# Single-residue variants of an antibody Fv against an Eggerthellaceae toxin

The starting design is an antibody Fv modelled against a toxin from Eggerthellaceae, of which the sequence shown may be one domain.

Target sequence: MDDIIVHPHSLKHGLTKEDVAYAWNNFARKRPRGDDYWVALGFDGKGREVELVAAVLADGTLLLIHAKTPATKKFKKELGYGRR

Starting design: VH: QVQLVESGGGVVRPGRSLRLSCAASGFTKNNDPMNWVRQAPGKGLEWVAYINDDGSKKYYRDSVKGRFTISRDDSKNTLYLQMNSLRTEDTAVYYCARMYLEEPPGRYYAEYKVVWGLGTTVTVSS VL: DIVMTQSPLSLSVTPGEPASISCRSSQSVVKYYGANLLDWYLQKPGHSPQLLIYLADTRASGVPDRFSGSGSGTEYTLKISRVEAEDVGVYYCMQELQHPLTFGQGTKLEIK

Here is the predicted structure of the unmutated complex.
Amino acid sequence: MDDIIVHPHSLKHGLTKEDVAYAWNNFARKRPRGDDYWVALGFDGKGREVELVAAVLADGTLLLIHAKTPATKKFKKELGYGRR
Amino acid sequence: QVQLVESGGGVVRPGRSLRLSCAASGFTKNNDPMNWVRQAPGKGLEWVAYINDDGSKKYYRDSVKGRFTISRDDSKNTLYLQMNSLRTEDTAVYYCARMYLEEPPGRYYAEYKVVWGLGTTVTVSS
Amino acid sequence: DIVMTQSPLSLSVTPGEPASISCRSSQSVVKYYGANLLDWYLQKPGHSPQLLIYLADTRASGVPDRFSGSGSGTEYTLKISRVEAEDVGVYYCMQELQHPLTFGQGTKLEIK
């Protein structure tokens, strides 16, 4: 289980702190974006696909800065999902 | 109950080497990022080195680059600091620190914590 | 390197009275949509440091609500609404925006 601090900015799309933490810990796919970020596709407690972005802070702490449902096509393509 | 315990400190002359260890226990996960922080006698806190979860990224303060090496052995839950070419200005208490989130029993959400070891004293003097 | 400057460096407080500690950074420590990457630590006499506040204003677990943090950009403040005897020690701010991680010089808090 990957631990993460939830930044309030990640809640602006109507997900709760619990929803986004759950989705981060239930990711289907996760990959680095450069040296400073992780991107992931996860599922909230209601089974919704959630796109997620976490920043890697200098002390190694993960800060979730973006969470949105449903996941966009652009985001899923970045994670290597094919055409639909 | 999570715990970090440093060892390997001592009194040495300039130019010598020491290896510090930081043994972790009570954590549910053994691959968190780790830091070494030191404190010279009567002085403030000074960051020394960082290692990420799989050891692929390591960073050092400029004054110790090329002399100190941070490493980890996750099978032993142990962090190391190899200190070569020690100088008198390296005299300090050395702490290891681990960043983690703790989930209270029966709860989903977690609380951010930083656990520090008790410290080990390094004295470099002629 | 980001230089963190605390003031005052020493503070003597009557029990029950408020205390305030300032921390300035040589450059903004804000990133990621307004996150203030500034933490506060307390080192009690003879002990290892302990986290008080992270992200400038969020209390760590078990920290009493008389402690509060505020600020943004380059200027941050730790406040204690009513100082108690167990609050004695040295307070440090730290930025976690970039390497090297840097601490302020420390503020020693004592009881009058």
């Amino acid at each position: 289980m990957d631990d993460i601090i939830v930044h309030p900015h990640s809640l602006k799309h109507g997900l709760t702190k619990e929803d986004v933490a759950y989705a981060w810990n239930n990711f289907a796919r996760k990959r680095p974006r450069g040296d400073d970020y992780w991107v992931a596709l996860g599922f909230d407690g209601k089974g919704r696909e959630v796109e997620l972005v976490a920043a890697v802070l200098a002390d190694g702490t993960l800060l979730l800065i973006h969470a949105k449902t449903p996941a966009t096509k652009k985001f899923k393509k970045e994670l290597g999902y094919g055409r639909r | 109950q999570v715990q970090l315990v440093e060892s390997g400190g001592g009194v040495v002359r300039p130019g010598r080497s020491l290896r510090l260890s930081c043994a972790a226990s009570g954590f549910t996960k053994n691959n968190d990022p780790m830091n070494w922080v030191r404190q010279a006698p009567g002085k403030g806190l000074e960051w020394v080195a960082y290692i990420n979860d799989d050891g692929s990224k390591k960073y050092y303060r400029d004054s110790v680059k090329g002399r100190f090496t941070i490493s980890r052995d996750d099978s032993k839950n142990t962090l190391y600091l190899q200190m070569n070419s020690l100088r008198t200005e390296d005299t300090a208490v050395y702490y290891c620190a681990r960043m983690y989130l703790e989930e209270p029993p029966g709860r989903y959400y977690a609380e951010y914590k930083v656990v520090w070891g008790l410290g080990t004293t390094v004295t470099v003097s002629s | 390197d980001i230089v963190m400057t605390q003031s005052p460096l020493s503070l003597s407080v009557t029990p029950g009275e408020p205390a305030s500690i300032s921390c300035r950074s040589s450059q903004s420590v804000v990133k990621y949509y307004g996150a203030n990457l500034l933490d506060w630590y307390l080192q009690k006499p003879g002990h290892s440091p302990q986290l008080l506040i992270y992200l400038a204003d969020t209390r760590a677990s078990g920290v009493p609500d008389r402690f509060s943090g505020s600020g943004s950009g380059t200027e941050y403040t730790l406040k204690i609404s009513r100082v108690e005897a167990e609050d004695v020690g040295v307070y440090y701010c730290m930025q976690e925006l970039q390497h090297p991680l840097t601490f302020g010089q420390g503020t020693k808090l004592e009881i009058k």

Every structure here is predicted, and every effect on binding is judged from how the prediction scores the interface, with nothing measured. Binder residues carry the prefix H: (heavy chain) or L: (light chain), and unprefixed residues belong to the target. Numbering runs sequentially along each chain and follows no antibody scheme.

The Fv sits over the target loop containing A58 and D59, with CDR-L3 and the heavy-chain CDRs gathered around it. Two acidic side chains, L:D39 and L:E96, lie close to D59. CDR-L1 covers a largely hydrophobic strand surface formed by Y37, A55, L57, L63 and I65, and extends to H7 and H9. CDR-H3 runs along the target's N-terminal segment to the helix bearing E18, A21 and Y22.

## Variant 1: G to T at position L:34

L:G34, in CDR-L1, only grazes H7. With threonine in its place, the design ranks worse, so glycine stays. The variant cannot be placed on the target with confidence, leaving no contacts to interpret. The loop may need a backbone shape that glycine adopts more easily.

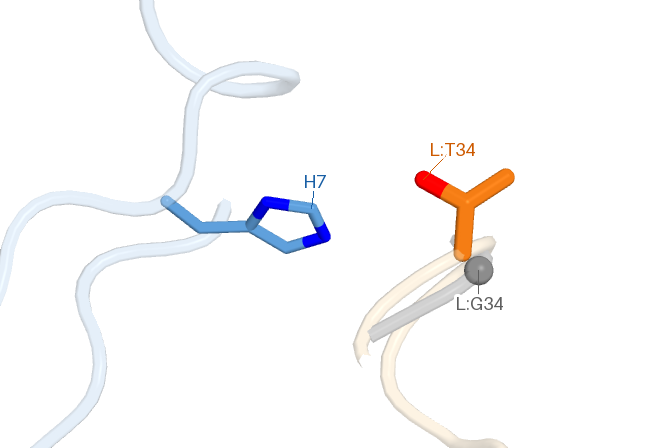
G to T at position L:34 near H7, with the variant laid onto the earlier design's pose (old side chain gray, new one orange, target blue). In every panel, a dashed line is a polar contact in that particular model; a bond that most other predictions lack is treated as absent in the text.

## Variant 2: E to F at position L:96

In CDR-L3, L:E96 forms a backbone-to-backbone hydrogen bond with A58 and rests against the similarly charged D59. Phenylalanine leaves the ranking about the same and is not kept. The ring contacts L57 and D59, but the bond to A58 disappears, as does the backbone bond from L:Y33 to H7. These losses may cancel the benefit of removing a charge repulsion.

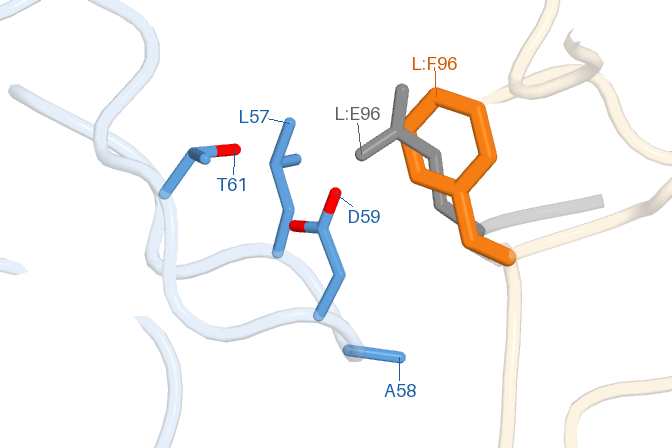
E to F at position L:96, with L57, A58, D59 and T61.

## Variant 3: Y to E at position L:32

L:Y32, in CDR-L1, lies across Y37, A55, L57, L63 and I65, and its backbone hydrogen-bonds to H7. Computed binding is essentially unchanged with glutamate, and the starting design stands. The new residue touches only Y37, with which it forms a hydrogen bond, and L:Y33 loses its bond to H7. Neighbouring L:K31 appears to compensate, gaining a salt bridge with D36 and contacts with Y37 and A55.

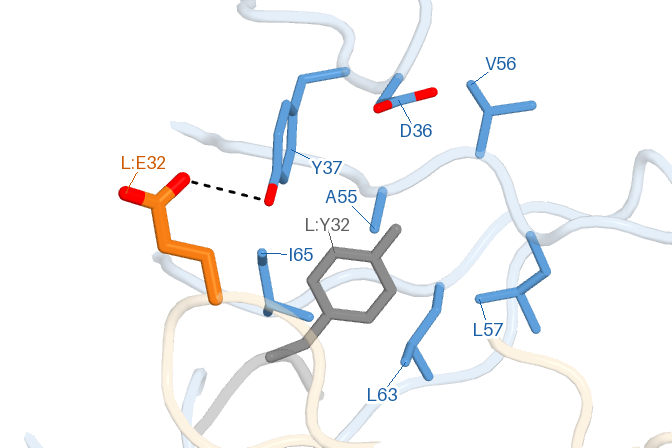
Y to E at position L:32, with target residues including D36, Y37 and A55.

## Variant 4: Y to L at position L:32

Leucine offers a smaller, nonpolar replacement for the same tyrosine on the strand surface. The variant is about level with the start by the score and is set aside. Leucine reaches Y37 and I65, while contacts elsewhere drop out, including H:P33 with G60 and L:Y54 with I5. L:K31 again settles against Y37 and A55, which may offset the losses.

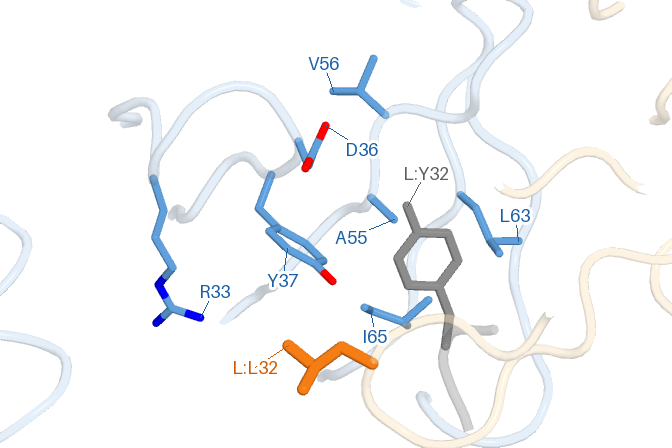
Y to L at position L:32, with target residues including Y37, A55, L63 and I65.

## Variant 5: E to I at position L:96

Isoleucine replaces the glutamate that bonds to the A58 backbone and sits beside D59. Computed binding goes up, and this becomes the best design so far. L:I96 contacts L57 and D59 while preserving the bond to A58. Like phenylalanine, it removes a negative charge next to D59, but its smaller side chain probably fits without disturbing the backbone.

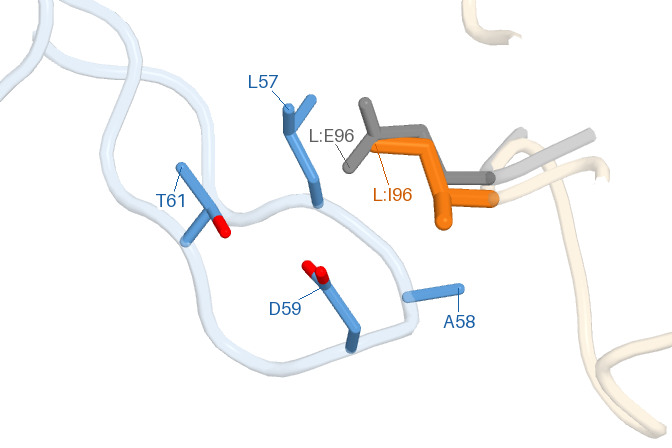
E to I at position L:96, with L57, A58, D59 and T61.

## Variant 6: Y to N at position L:33

In the design now carrying L:I96, the ring of L:Y33 leans on H9 and I65, and its backbone bonds to H7. The asparagine variant is inferior by the score. It hydrogen-bonds to H9 but gives up I65 and the bond to H7, and L:Y32 loses touch with L63. A small polar group seems a poor substitute for the ring's broad surface.

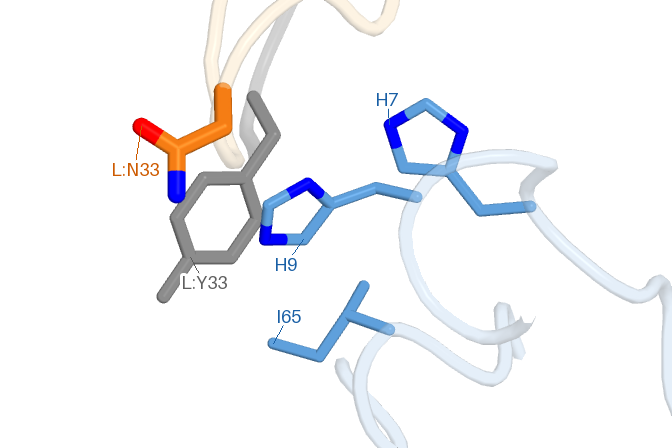
Y to N at position L:33, with H7, H9 and I65.

## Variant 7: Y to D at position L:32

Aspartate puts a short, charged side chain where L:Y32 spans the hydrophobic strands. This design ranks worse than the best design so far. L:D32 makes only a hydrogen bond to Y37. The heavy-chain contacts also change: H:L101 gains I5 and T61, but hydrogen bonds from H:N35 to the D59 backbone and from H:Y112 to T61 are lost. Uncovering the nonpolar surface is a likely cost.

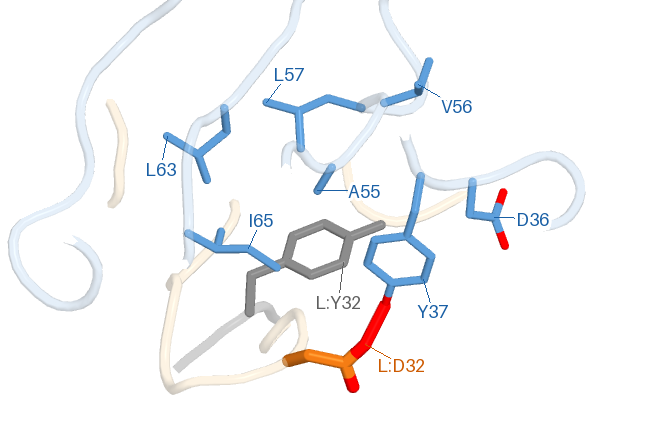
Y to D at position L:32, with target residues including Y37, L57, L63 and I65.

## Variant 8: L to Y at position L:37

L:L37, in CDR-L1, rests against L57. When it becomes tyrosine, computed binding goes down sharply. The prediction yields no reliable placement of the complex, so the cause is uncertain. One possibility is that the space beside L57 accommodates leucine but not a longer, rigid ring.

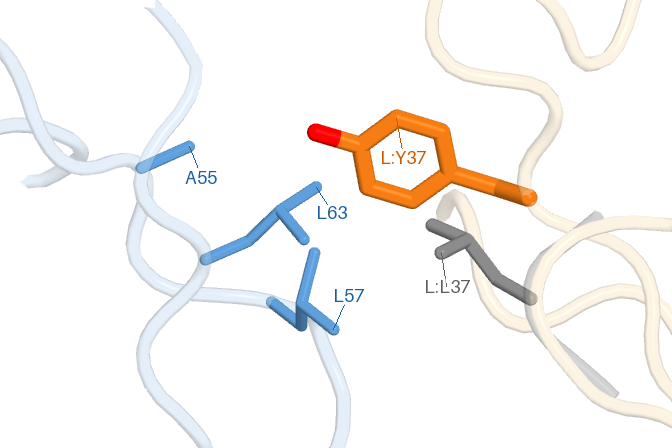
L to Y at position L:37, with A55, L57 and L63.

## Variant 9: I to H at position L:96

L:I96 touches L57 and D59 and holds the backbone bond to A58. Histidine ranks worse, so isoleucine is retained. The new residue keeps that bond and adds one to D59, but no longer reaches L57. Nonpolar contact with L57, provided the A58 bond survives, appears to be worth more than an extra polar interaction.

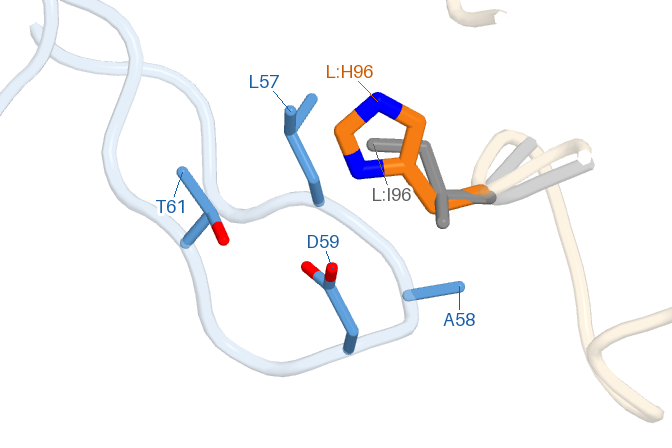
I to H at position L:96, with L57, A58, D59 and T61.

## Variant 10: L to W at position L:101

L:L101, in CDR-L3, sits against A58 and D59. By the score, tryptophan is inferior here. It contacts D59 alone, while H:P33 loses G60 and H:N35 loses its bond to the D59 backbone. The bulky ring may shift the target loop out of its seat between the two chains.

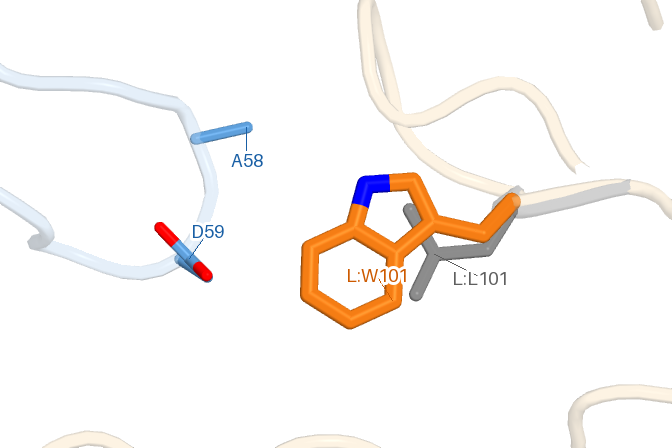
L to W at position L:101 near A58 and D59, with the old binder laid onto the new pose.

## Variant 11: Y to E at position L:32, alongside L:I96

Glutamate again replaces the tyrosine covering the strand surface, this time in the design with L:I96. Computed binding goes down. L:E32 only hydrogen-bonds to Y37, and although H:K29 gains a salt bridge with D3, H:N35 and H:Y112 lose their bonds to D59 and T61. The new L:K31 contacts of variant 3 do not appear, which may explain why the same change is tolerated in one background and costly in another.

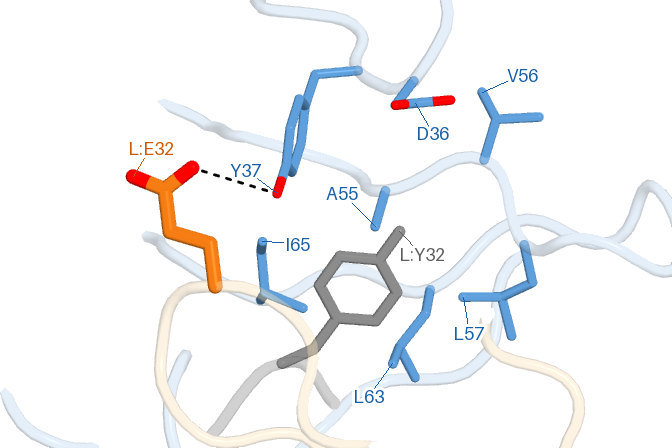
Y to E at position L:32, with target residues including Y37, A55, L57 and I65.

## Variant 12: G to R at position L:34

Arginine adds a long, positive side chain at the glycine that skims H7. The variant ranks worse. Arginine likewise makes only marginal contact with H7, and H:K29 gains a hydrogen bond to the M1 backbone, so the contacts do not explain the result. Taken with the threonine variant, it suggests that the loop itself prefers glycine.

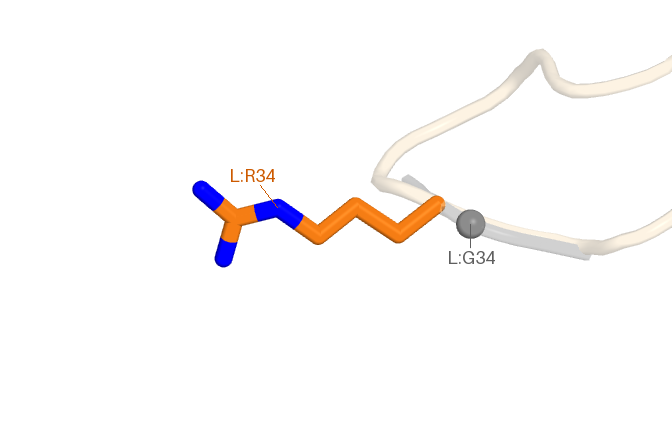
G to R at position L:34, with no target residue near enough to be drawn.

## Variant 13: Y to S at position H:50

H:Y50, in CDR-H2, presses against D59 and G60. Shortening it to serine gives a design that is inferior by the score. Serine has no consistent contact with the target, and the bonds from H:N35 to D59 and from H:Y112 to T61 disappear. The ring probably braces the target loop from the heavy-chain side.

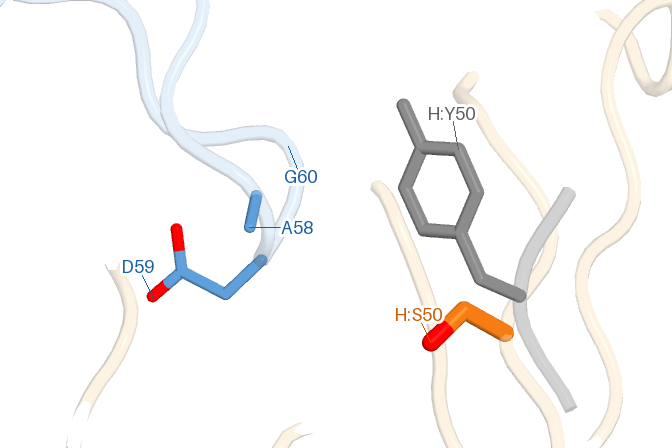
Y to S at position H:50, with A58, D59 and G60.

## Variant 14: Y to R at position L:32

This change brings a positive charge to the tyrosine's site on Y37, A55, L57, L63 and I65. Computed binding goes down, and tyrosine remains. Of that surface, arginine retains only Y37, and it comes close to the target's own R33. The H:N35 and H:Y112 hydrogen bonds are lost as well. Reduced nonpolar coverage is the likely cause, perhaps compounded by repulsion from R33.

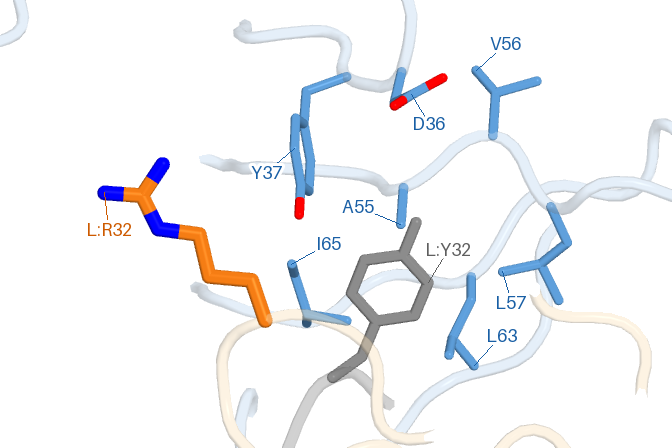
Y to R at position L:32, with target residues including D36, Y37, L57 and I65.

## Variant 15: Y to K at position H:112

H:Y112, in CDR-H3, contacts I5 and T61 and hydrogen-bonds to the latter. With lysine the design ranks far better, and the change joins L:I96 in the best design so far. H:K112 keeps a bond to T61 and forms a salt bridge with D59. H:M99 gains G60 and H:L101 gains I5, although H:N35 loses its bond to D59 and L:Y32 loses L63. The gain probably comes from giving D59 a positive partner where it otherwise faces the acidic L:D39.

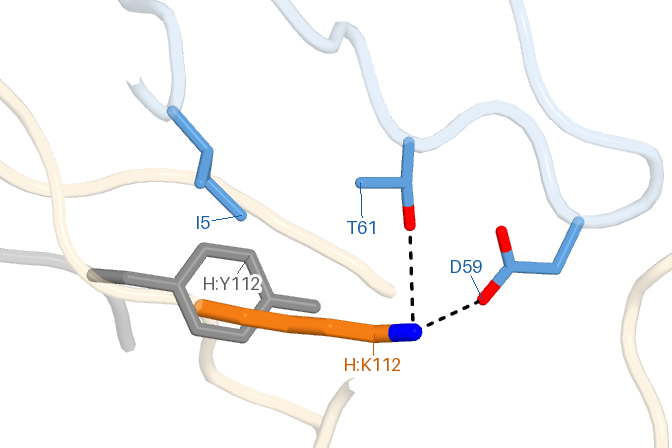
Y to K at position H:112, with I5, D59 and T61.

## Variant 16: Y to F at position L:33

Phenylalanine removes just the hydroxyl from L:Y33, which lies on H9 and I65 and bonds to H7 through its backbone. Computed binding holds about steady, and the change is not carried forward. All of those contacts persist. Considered with the asparagine variant, this suggests that the ring matters and the hydroxyl contributes little.

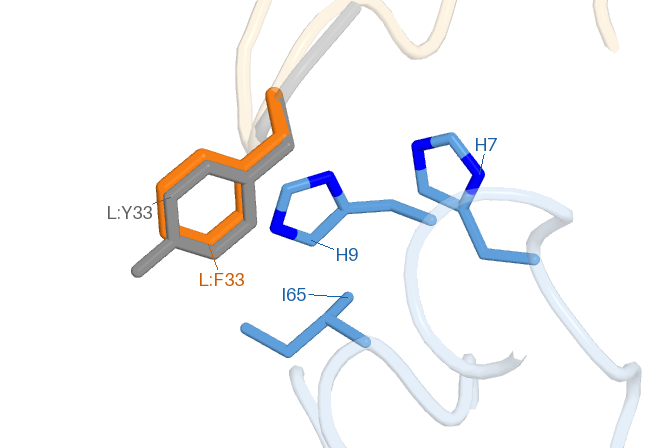
Y to F at position L:33, with H7, H9 and I65.

## Variant 17: E to R at position H:103

In the best design so far, H:E103 of CDR-H3 hydrogen-bonds to N25 and lies near the negative charge of D3. The arginine variant is superior by the score and is kept. H:R103 lies against D3 in a salt bridge, and H:R107 gains another with E18. Turning a repulsion into an attraction is the likely reason, possibly helped by the added pairing on the helix.

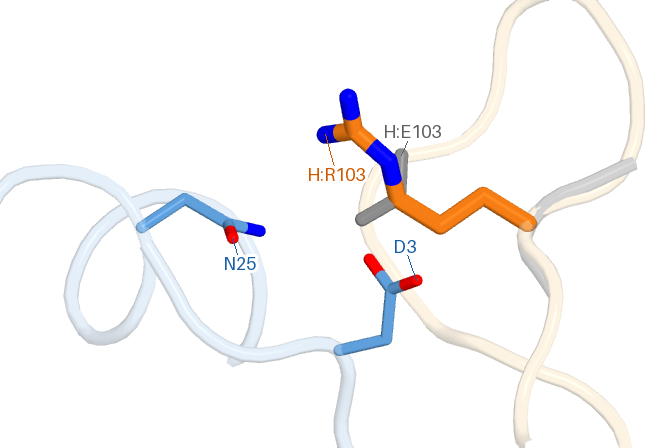
E to R at position H:103, with D3 and N25.

## The design with L:I96, H:K112 and H:R103

The best design overall combines E to I at position L:96, Y to K at position H:112 and E to R at position H:103. It ranks far better than the start, and its interface is predicted with confidence.

Final design: VH: QVQLVESGGGVVRPGRSLRLSCAASGFTKNNDPMNWVRQAPGKGLEWVAYINDDGSKKYYRDSVKGRFTISRDDSKNTLYLQMNSLRTEDTAVYYCARMYLERPPGRYYAEKKVVWGLGTTVTVSS VL: DIVMTQSPLSLSVTPGEPASISCRSSQSVVKYYGANLLDWYLQKPGHSPQLLIYLADTRASGVPDRFSGSGSGTEYTLKISRVEAEDVGVYYCMQILQHPLTFGQGTKLEIK

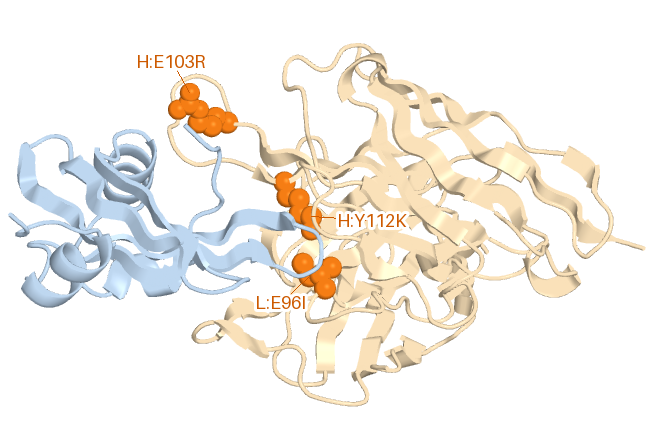
The whole final complex, with the target in pale blue, the binder in pale orange and the side chains that differ from the start as orange spheres.

## What this target wants from a binder

The predictions favor positive partners for the target's acidic loop residues: lysine at H:112 for D59 above all, and arginine at H:103 for D3. Around the A58–D59 loop they also favor a close, largely nonpolar fit. Isoleucine at L:96 removes an acid while preserving the backbone bond to A58, leucines at L:37 and L:101 meet L57 and A58, and the ring of H:Y50 supports the loop from the heavy-chain side.

On the strand surface and around H7 and H9, the predictions favor broad hydrophobic side chains from CDR-L1. Tyrosine and phenylalanine serve about equally at L:33. Tyrosine is the safest choice at L:32: leucine and glutamate are tolerated in the starting design, where L:K31 appears to compensate, but every charged replacement tried alongside L:I96 ranks worse.

The choices to avoid, by these predictions, are acidic side chains at L:96 and H:103, large rings at L:37 and L:101, small polar residues at L:33 and H:50, and replacement of the glycine at L:34. A new hydrogen bond gained at the expense of nonpolar contact brings no rise in computed binding at L:32, L:33 or L:96.